The target is tRNA threonylcarbamoyladenosine biosynthesis protein TsaE, from Bacteria.

Target sequence: MPSESFTTNAPAETQAFGRRLAALLRPGAVVGLIGQLGSGKTCLVQSVCEAVGVTEHVTSPTFILINEYNGIGAGGRSLPVYHFDLYRLMGEEELLDLGCEDYFYGQGVCLVEWADMAGDLLPEDHTSIQIEHAGENVRHFNVRWGRLAADV

Starting binder sequence: GAMEFVRQAEDLLGRAKAVSQAIRASSSRREQRRLARRLRGLLAQLRALVADPPPEVEEIEALASGGHRAITYMDYVKRMMPRYARLARAYD

Predicted starting complex, target first:
């Protein structure tokens, strides 16, 4: 599975990665984000959403587990965007009860914060992005591209 | 307000999950019935909580939804409650 690692030294560089990631997204893509609180997961999600034309203010979804947005993908076609925040999830069984399979195996793009909470429910070939803070404005990224590797 | 609502719901759900696990692990019918009464009590508290949420919760959900579909934390709580109710009834 192709992977890459890199470091960002400012929030703007993380936003630039968000735009690059957005350019690779297509229907059915599932992107898992793993990192500690404050590592930049939500910042990355905001950048991706903006890049695919989501006009809604993407906020921290403390009170929302799944939000559905309408985006525009490559070629100008409609691209549903599903933002998950699994911070408060108790386990995989609960995520199944919410109907996660309709999202993960559907025709939209899933951006999943706290993706480690989903365990084996994520598609085997999903994109996994691990973010580690390494300083005030420094983040280390480890990306496993999964199925999206064909488009990188 | 909204943070207290989420904290209360998290606490009640966490306790309900722990009791449900104890029911499944027990080989004692008497113990299972006692735990089921505990689970019903926790369910009653959850029902009361979701029936009268703080206005801030509804406002945040409306803003976040923006005319879109969303699965809120309250929806999550409400979807878990029938599951625990069914388990509790099995040991009436």
């Amino acid at each position: 599975m192709p992977s890459e690692s890199f470091t960002t030294n400012a929030p703007a560089e993380t936003q630039a990665f968000g735009r690059r990631l957005a350019a690779l997204l297509r229907p059915g893509a599932v992107v898992g984000l793993i990192g500690q609180l404050g590592s930049g997961k939500t910042c990355l999600v905001q950048s991706v959403c903006e890049a695919v034309g989501v006009t809604e203010h993407v906020t921290s979804p403390t009170f929302i587990l799944i939000n559905e947005y309408n985006g525009i993908g490559a070629g100008g076609r409609s691209l549903p965007v599903y933002h998950f925040d699994l911070y408060r999830l108790m386990g995989e069984e609960e995520l199944l009860d919410l109907g996660c399979e309709d999202y993960f195996y559907g025709q939209g793009v899933c951006l999943v914060e706290w993706a480690d909470m989903a365990g084996d429910l994520l598609p085997e070939d999903h994109t996994s992005i691990q973010i580690e803070h390494a300083g005030e404005n420094v983040r280390h990224f480890n990306v496993r591209w999964g199925r999206l590797a064909a488009d990188v | 307000g909204a943070m207290e609502f989420v904290r209360q719901a998290e606490d009640l759900l966490g306790r309900a999950k722990a009791v449900s696990q104890a029911i499944r692990a027990s080989s004692s019918r008497r113990e299972q019935r006692r735990l089921a009464r505990r689970l019903r009590g926790l369910l009653a508290q959850l029902r009361a909580l979701v029936a009268d949420p703080p206005p801030e919760v509804e406002e945040i959900e409306a803003l976040a939804s923006g005319g879109h579909r969303a699965i809120t934390y309250m929806d999550y709580v409400k979807r878990m409650m029938p599951r625990y109710a069914r388990l509790a009834r099995a040991y009436d």

All structures and all effects on binding described here were computed by a prediction model; none was measured in a laboratory.

## Round 1: A2I + A70K

The A2I + A70K variant of the binder was predicted to engage the target about as strongly as the working design, which at this point was the starting binder. Position 2 lies near the start of the binder's first helix, where Ala2 touched the target's Phe63, and the larger Ile2 kept that contact. Position 70 is in the binder's short strand. Ala70 rested against the target's Ile64; Lys70 did too, and its side chain added a hydrogen bond to the target's Asn67. An exposed polar bond often gains little, since water can satisfy the same groups, and that may be why the extra contact brought no predicted benefit. Neither change was carried forward.

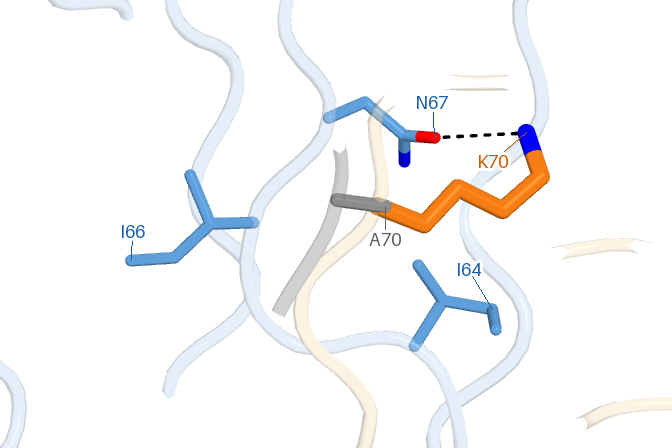
Close-up of A70K near the target's Ile64, Ile66 and Asn67, with the old side chain in gray, the new one in orange and the target's residues in blue. Dashes in these pictures mark polar contacts in a single prediction; the text counts only contacts that most of the models share.

## Round 2: A2Y + I60M

In our computational screen, A2Y + I60M was predicted to leave binding about unchanged. Tyr2, like Ala2 before it, touched the target's Phe63. Position 60 is on the binder's third helix, where Ile60 also leaned on Phe63; the longer, flexible Met60 reached the target's Ile64 as well. Meanwhile Val6, one helical turn along from position 2, lost its contact with Phe63. The new contact and the lost one may roughly have offset each other, as both were between nonpolar groups. The working design remained the starting binder.

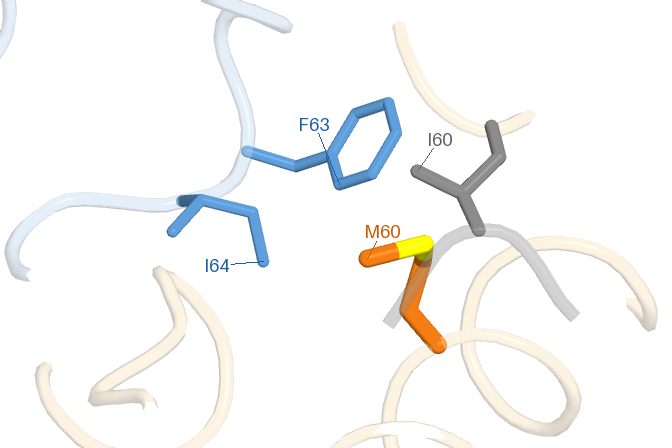
Close-up of I60M beside the target's Phe63 and Ile64.

## Round 3: K17N + Y73W

Summary for K17N + Y73W: a predicted setback. Lys17, on the binder's first helix, had lain against the target's Met90 and used its side chain to hydrogen-bond to that residue's backbone. Asn17 still touched Met90 but lost the bond. Tyr73 begins the binder's last helix. Trp73 kept its backbone hydrogen bond with the target's Phe63 and its contacts with Phe63 and Arg88, but no longer met Leu65. Asn is shorter than Lys and carries no charge, which may account for part of the loss, though the pair cannot be separated. Both changes were dropped.

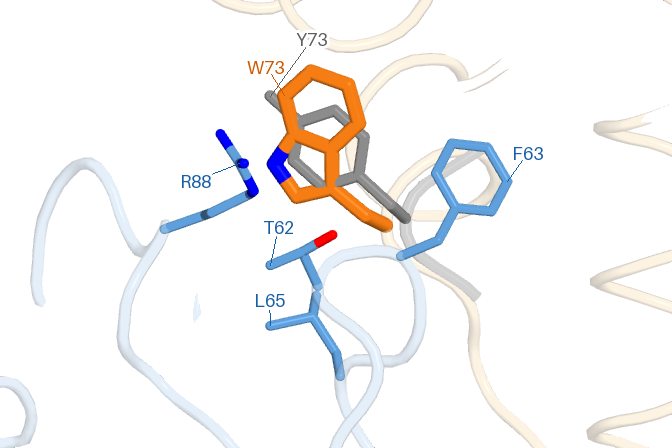
Close-up of Y73W with the target's Thr62, Phe63, Leu65 and Arg88.

## Round 4: A2V + Y76L

Here A2V + Y76L was examined. Binding to the target was predicted to be enhanced by it. Val2 kept the contact with the target's Phe63. On the last helix, Tyr76 had touched the target's Leu65, Leu89, Glu94 and Leu98; Leu76 held all of these except Leu89. Elsewhere, the binder's Arg69 gained a salt bridge with the target's Glu68, His68 met Asn67 and Arg79 met Asp97, while Leu13 lost Met90 and Thr72 lost Ile64. A compact, greasy Leu probably suits a site lined with other leucines, but the gain belongs to the pair as tested. Both changes were carried forward, so the working design now had Val2 and Leu76.

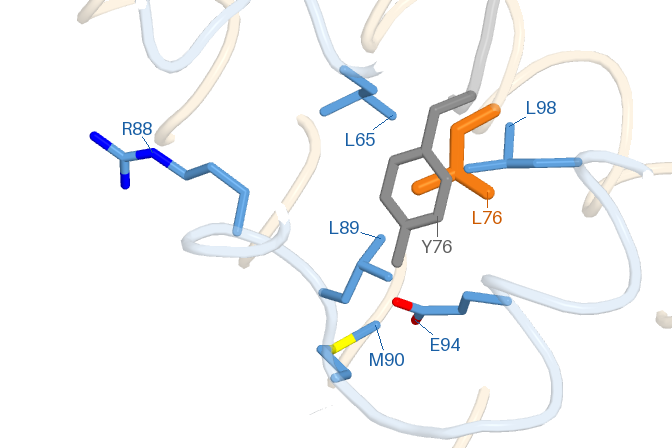
Close-up of Y76L among the target's Leu65, Arg88, Leu89, Met90, Glu94 and Leu98.

## Round 5: R79Q

The R79Q variant of the binder was predicted to engage the target far less strongly than the working design did. Arg79 sits on the binder's last helix. Its side chain had hydrogen-bonded to the backbone of the target's Asp97 and Leu98 and lain against both residues. With Gln79, the model could not place the binder with confidence, so no new contacts can be read. Gln is polar but shorter and uncharged, so it probably could not replace Arg beside the acidic Asp97. The change was discarded.

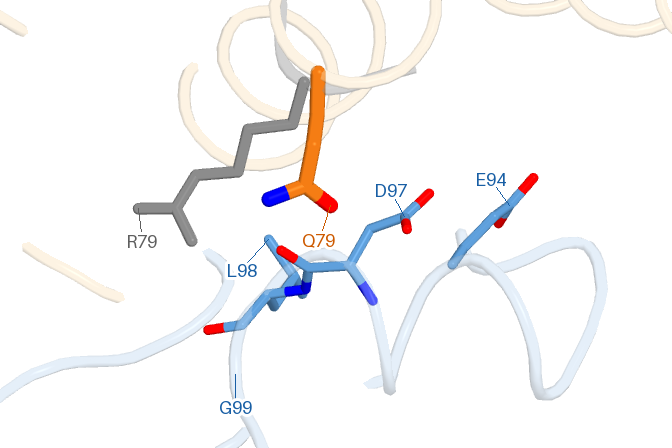
Close-up of R79Q, laid onto the earlier design's pose, near the target's Glu94, Asp97, Leu98 and Gly99.

## Round 6: K17F + M74A

In our computational screen, K17F + M74A was predicted to weaken binding by a large margin. In the working design, Lys17 made only slight contact with the target's Met90, and Met74, on the last helix, only grazed Phe63. The variant gave no trustworthy placement on the target, so what Phe17 and Ala74 did there is unknown. Contacts this light do not explain so large a predicted loss. Phe removes a positive charge and Ala removes most of a nonpolar side chain, and either could have mattered. Neither was kept.

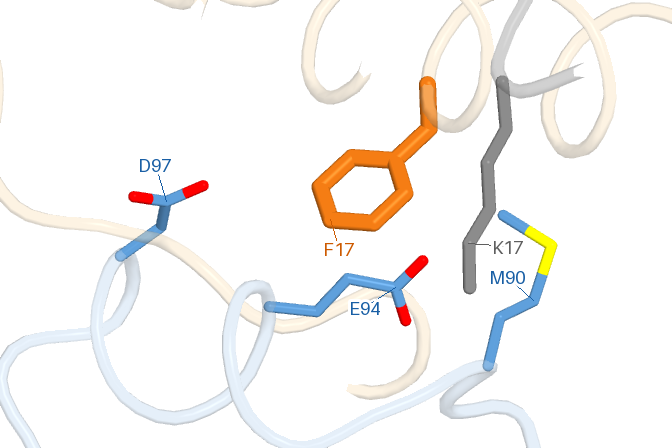
Close-up of K17F, laid onto the earlier design's pose, near the target's Met90, Glu94 and Asp97.

## Round 7: R83L

Summary for R83L: a large predicted setback. Arg83 lies toward the end of the binder's last helix, where it formed salt bridges with two acidic target residues, Glu93 and Asp97. The model found no reliable position for the Leu83 variant. Leu is nonpolar and cannot form a salt bridge, so the likely cause is that two negative charges on the target were left without their partner. As this was the only change, the predicted loss can be assigned to position 83. Arg83 stayed in the working design.

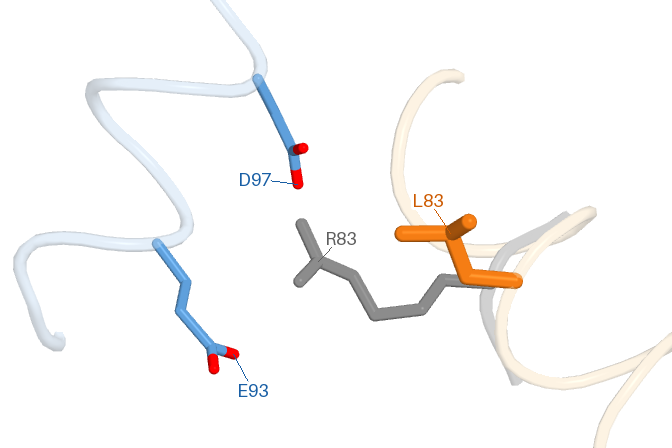
Close-up of R83L, laid onto the earlier design's pose, near the target's Glu93 and Asp97.

## Round 8: E61R + M80F

Here E61R + M80F was examined. Binding to the target was predicted to be strongly diminished by it. Position 61, on the third helix, made only marginal contact with the target's Phe63 as either Glu or Arg. Position 80, on the last helix, changed more: Met80 had touched the target's Glu94, while Phe80 spread over Glu93, Glu94 and Asp97. In exchange, the binder's Phe5 and Val57 lost Phe63, and Arg79 lost its hydrogen bond to the backbone of Leu98, though Leu13 regained Met90. A bulky aromatic ring among acidic residues may have cost more than it gave, but the pair leaves this open. Neither change was kept.

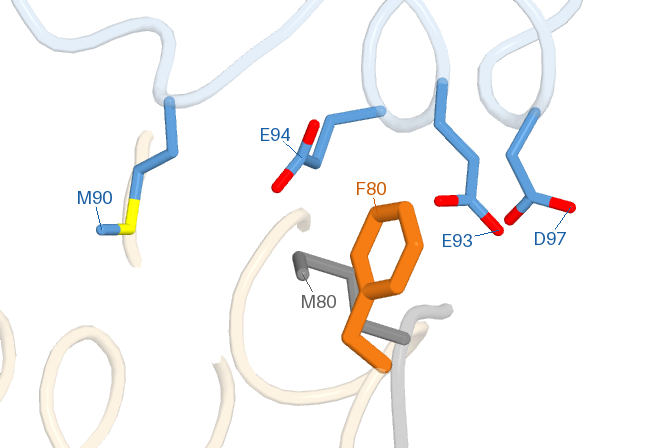
Close-up of M80F among the target's Met90, Glu93, Glu94 and Asp97.

## Round 9: L13T + I71G

The L13T + I71G variant of the binder was predicted to engage the target far less strongly than the working design did. Leu13, on the first helix, had only brushed the target's Met90. Ile71, in the binder's strand, was much more involved: its backbone hydrogen-bonded with the target's Leu65 and Ile66, and its side chain covered Ile66 and Tyr103. No dependable contacts could be read for the variant. Gly has no side chain to cover those residues and makes a strand more flexible, so I71G is the likelier source of the loss, though it was not tested alone. The working design was unchanged.

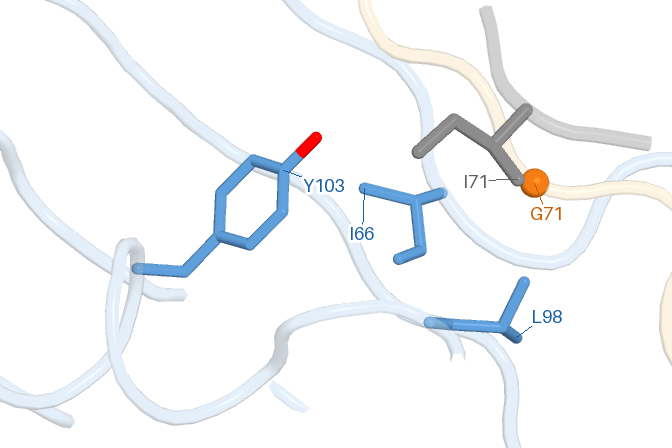
Close-up of I71G near the target's Ile66, Leu98 and Tyr103.

## Round 10: P82A

In our computational screen, P82A was predicted to strengthen binding. Position 82 is on the binder's last helix, between the working residues Arg79 and Arg83, and neither Pro82 nor Ala82 had a lasting contact with the target. The differences appeared elsewhere: the binder's His68 met the target's Glu56, and Thr72 regained Ile64. These do not plainly explain the gain. A possible reason is that proline fits poorly inside a helix, while alanine fits well, so the helix may have held its contact residues more steadily. Ala82 joined Val2 and Leu76 in the working design.

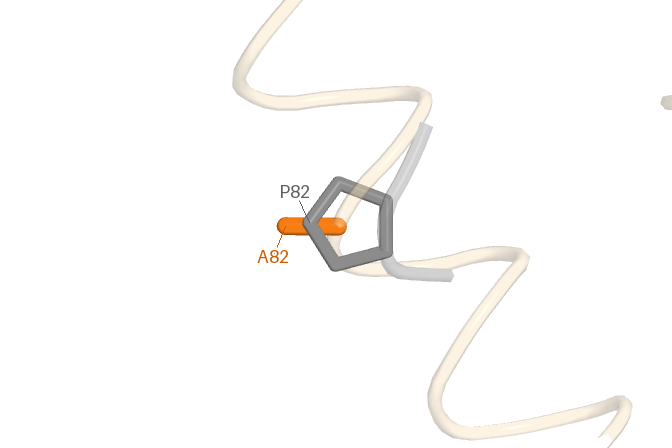
Close-up of P82A, where no target residue is close enough to be drawn.

## Round 11: K17L

Summary for K17L: a large predicted setback. In the current working design, Lys17 had no lasting contact with the target, and the Leu17 variant could not be placed on it with confidence. The contacts therefore do not explain the result. One inference is that a positive charge is useful on this face of the first helix, which lies near the target's acidic Glu93 and Glu94, and Leu removes it. Here position 17 was changed alone, so the predicted loss is its own. Lys17 was retained.

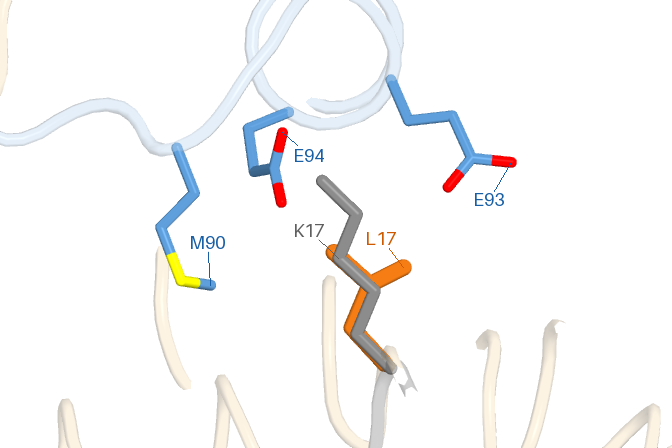
Close-up of K17L, laid onto the earlier design's pose, near the target's Met90, Glu93 and Glu94.

## Round 12: E10V + K17F

Here E10V + K17F was examined. Binding to the target was predicted to be strongly diminished by it. Glu10, on the first helix, had formed a salt bridge with the target's Arg88, which uncharged Val cannot do. Lys17 again had no lasting contact before the change. The variant yielded no reliable pose. Losing the charge at position 10 may well have hurt, but K17L had already shown a large predicted loss by itself, so the share due to E10V remains unknown. Both original residues stayed.

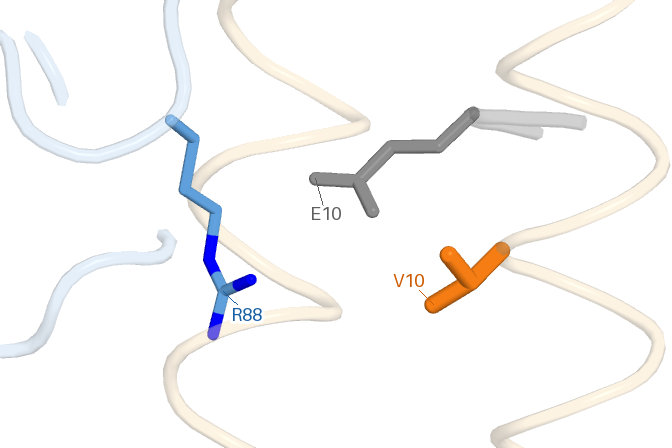
Close-up of E10V, laid onto the earlier design's pose, near the target's Arg88.

## Round 13: R69Y + M80F

The R69Y + M80F variant of the binder was predicted to engage the target far less strongly than the working design did. Position 69 is in the loop before the binder's strand. Tyr69 kept the backbone hydrogen bond with the target's Glu68 and still lay against it, but the salt bridge made by Arg69 was gone. Phe80 touched the target's Met90 as well as Glu94. The binder's His68 lost Glu56, Thr72 lost Ile64, and Arg79 lost its hydrogen bond to the backbone of Asp97. Tyr is neutral and cannot answer Glu68's charge, a probable part of the loss, though M80F may have contributed too. Neither was adopted.

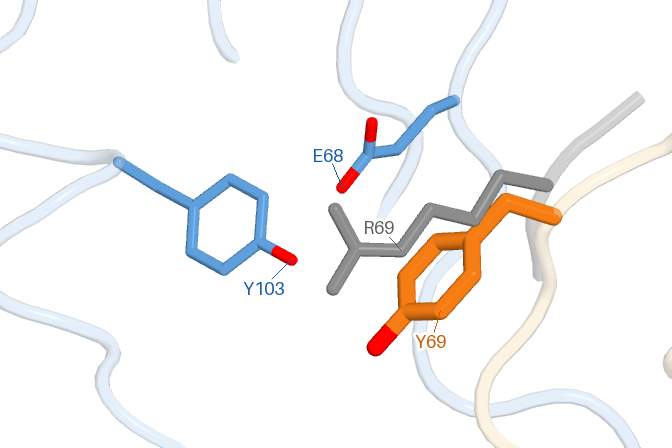
Close-up of R69Y near the target's Glu68 and Tyr103.

## Round 14: V2W + I60V

In our computational screen, V2W + I60V was predicted to weaken binding. Trp2 stayed on the target's Phe63, as Val2 had. Ile60 had touched both Phe63 and Ile64; the smaller Val60 reached only Phe63. Nearby, the binder's Thr72 lost Ile64 and Met74 lost Phe63, while Arg83 gained contact with Asp97. Shortening a nonpolar side chain may have thinned the cover over this greasy patch, but the large Trp could equally have disturbed it. Val2 and Ile60 remained in place.

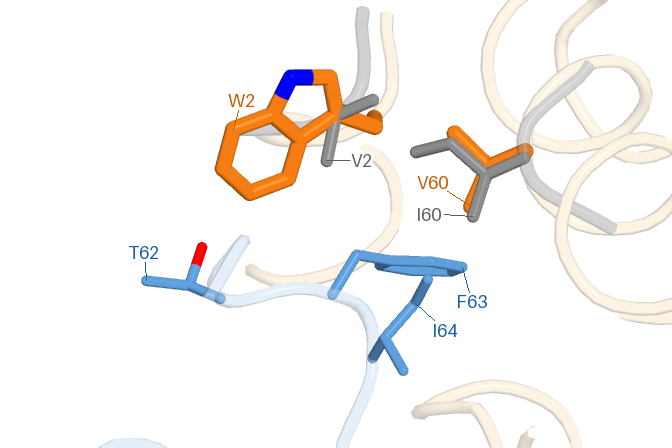
Close-up of I60V and V2W around the target's Thr62, Phe63 and Ile64.

## Round 15: F5Y + R24V

Summary for F5Y + R24V: a predicted setback. Phe5, near the start of the first helix, had lain against the target's Phe63; Tyr5 had no lasting contact. Farther along that helix, Arg24 had just reached the target's Glu93, and Val24 did not. The binder's Lys17 gained Met90 and a salt bridge with Glu94, yet His68 lost Glu56 and Arg79 lost its bond to the backbone of Leu98. Tyr's added hydroxyl is a poorer match for a greasy neighbor, which may explain part of the result. The two changes were not separated, and both were dropped.

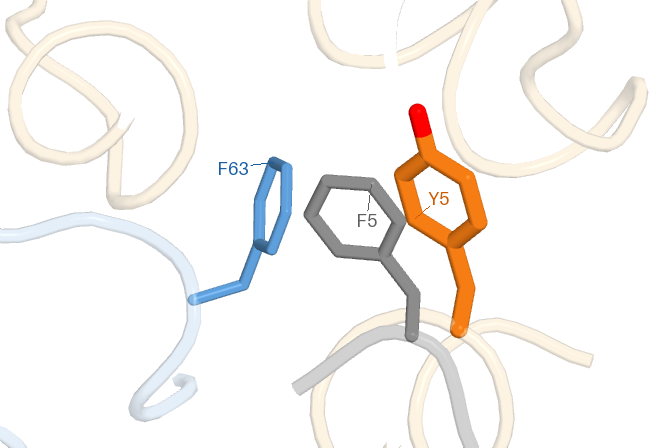
Close-up of F5Y near the target's Phe63.

## Round 16: Y73V + R83V

Here Y73V + R83V was examined. Binding to the target was predicted to be strongly diminished by it. Tyr73 had hydrogen-bonded through its backbone to the target's Phe63 and touched Phe63 and Arg88. Arg83 had lain against Glu93 and formed salt bridges with Glu93 and Asp97. The variant had no dependable pose. Val, like the Leu tried earlier, cannot pair with those acids, so R83V probably accounts for much of the loss; what Y73V added cannot be told. The working design kept Tyr73 and Arg83.

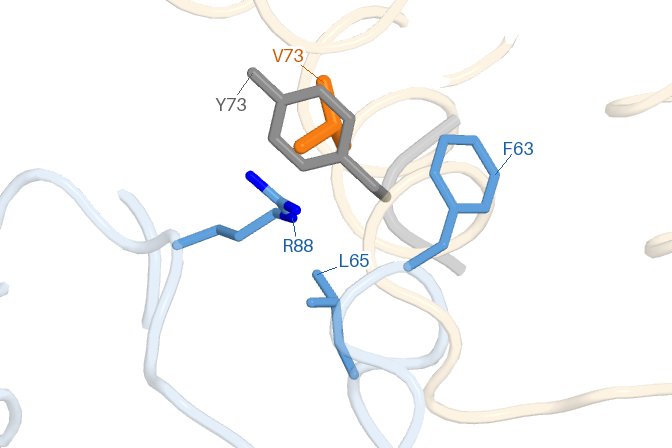
Close-up of Y73V, laid onto the earlier design's pose, near the target's Phe63, Leu65 and Arg88.

## Round 17: E59R + M80S

The E59R + M80S variant of the binder was predicted to engage the target more strongly than the working design did. Position 59, on the third helix, had no lasting contact as Glu or as Arg. Met80 had lain against the target's Glu94, whereas Ser80 only skimmed Glu94 and Asp97. Around it, the binder's Leu13 regained Met90, Lys17 regained its hydrogen bond to the backbone of Met90, and Arg83 met Asp97. Ile60 lost Ile64 and His68 lost Glu56. A small, polar Ser may suit this acidic surface better than Met, leaving room for its neighbors, but E59R came with it and may share the credit. Both changes were carried forward.

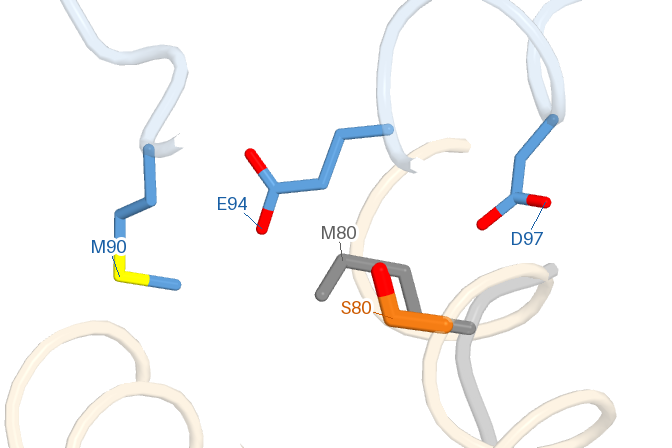
Close-up of M80S near the target's Met90, Glu94 and Asp97.

## The final design

The last working design was the best overall, with predicted binding far stronger than the starting binder's. It carries A2V + E59R + Y76L + M80S + P82A.

Final binder sequence: GVMEFVRQAEDLLGRAKAVSQAIRASSSRREQRRLARRLRGLLAQLRALVADPPPEVERIEALASGGHRAITYMDLVKRSMARYARLARAYD

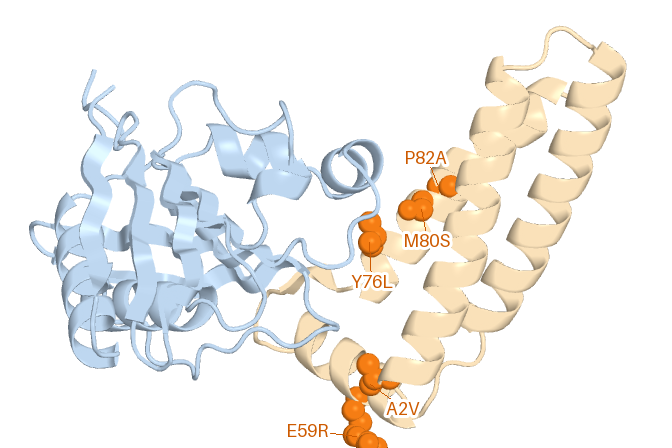
The whole final complex, with the target in pale blue, the binder in pale orange and the side chains that differ from the start as orange spheres.

## What this target wants from a binder

The predictions favor positive charge facing the target's acidic helix. Arg83 is the clearest case: Leu alone, and Val in a pair, each came with a large predicted loss. Arg79 should stay Arg, since even polar Gln failed. Lys17 is also worth keeping; Leu alone was costly, and Asn and Phe fared badly in pairs, although its own contacts come and go.

Elsewhere the charges match in kind: Glu10 faces the target's Arg88, and Arg69 faces Glu68. Both are sensible to keep, though their replacements were tested only alongside other changes.

Around the target's Phe63 and Ile64, the predictions favor nonpolar side chains. Phe5 looks preferable to Tyr. Position 2 is tolerant: Ala, Ile and Tyr ranked alike, Val was part of an improvement, and Trp part of a loss. At position 60, Ile or Met seems safer than Val. Ile71 should keep its side chain as well as its strand pairing, and Tyr73 has no better replacement so far. These readings rest on paired changes and remain tentative.

On the last helix, Leu at position 76 and Ser at position 80 each arrived in an improved pair, while Phe at 80 appeared in two pairs with large losses. Ala82 improved the prediction alone without touching the target, a reminder that the helix behind the contacts matters too. The things to avoid are neutral replacements for the key Arg and Lys residues, a bulky ring at position 80, and Gly in the pairing strand.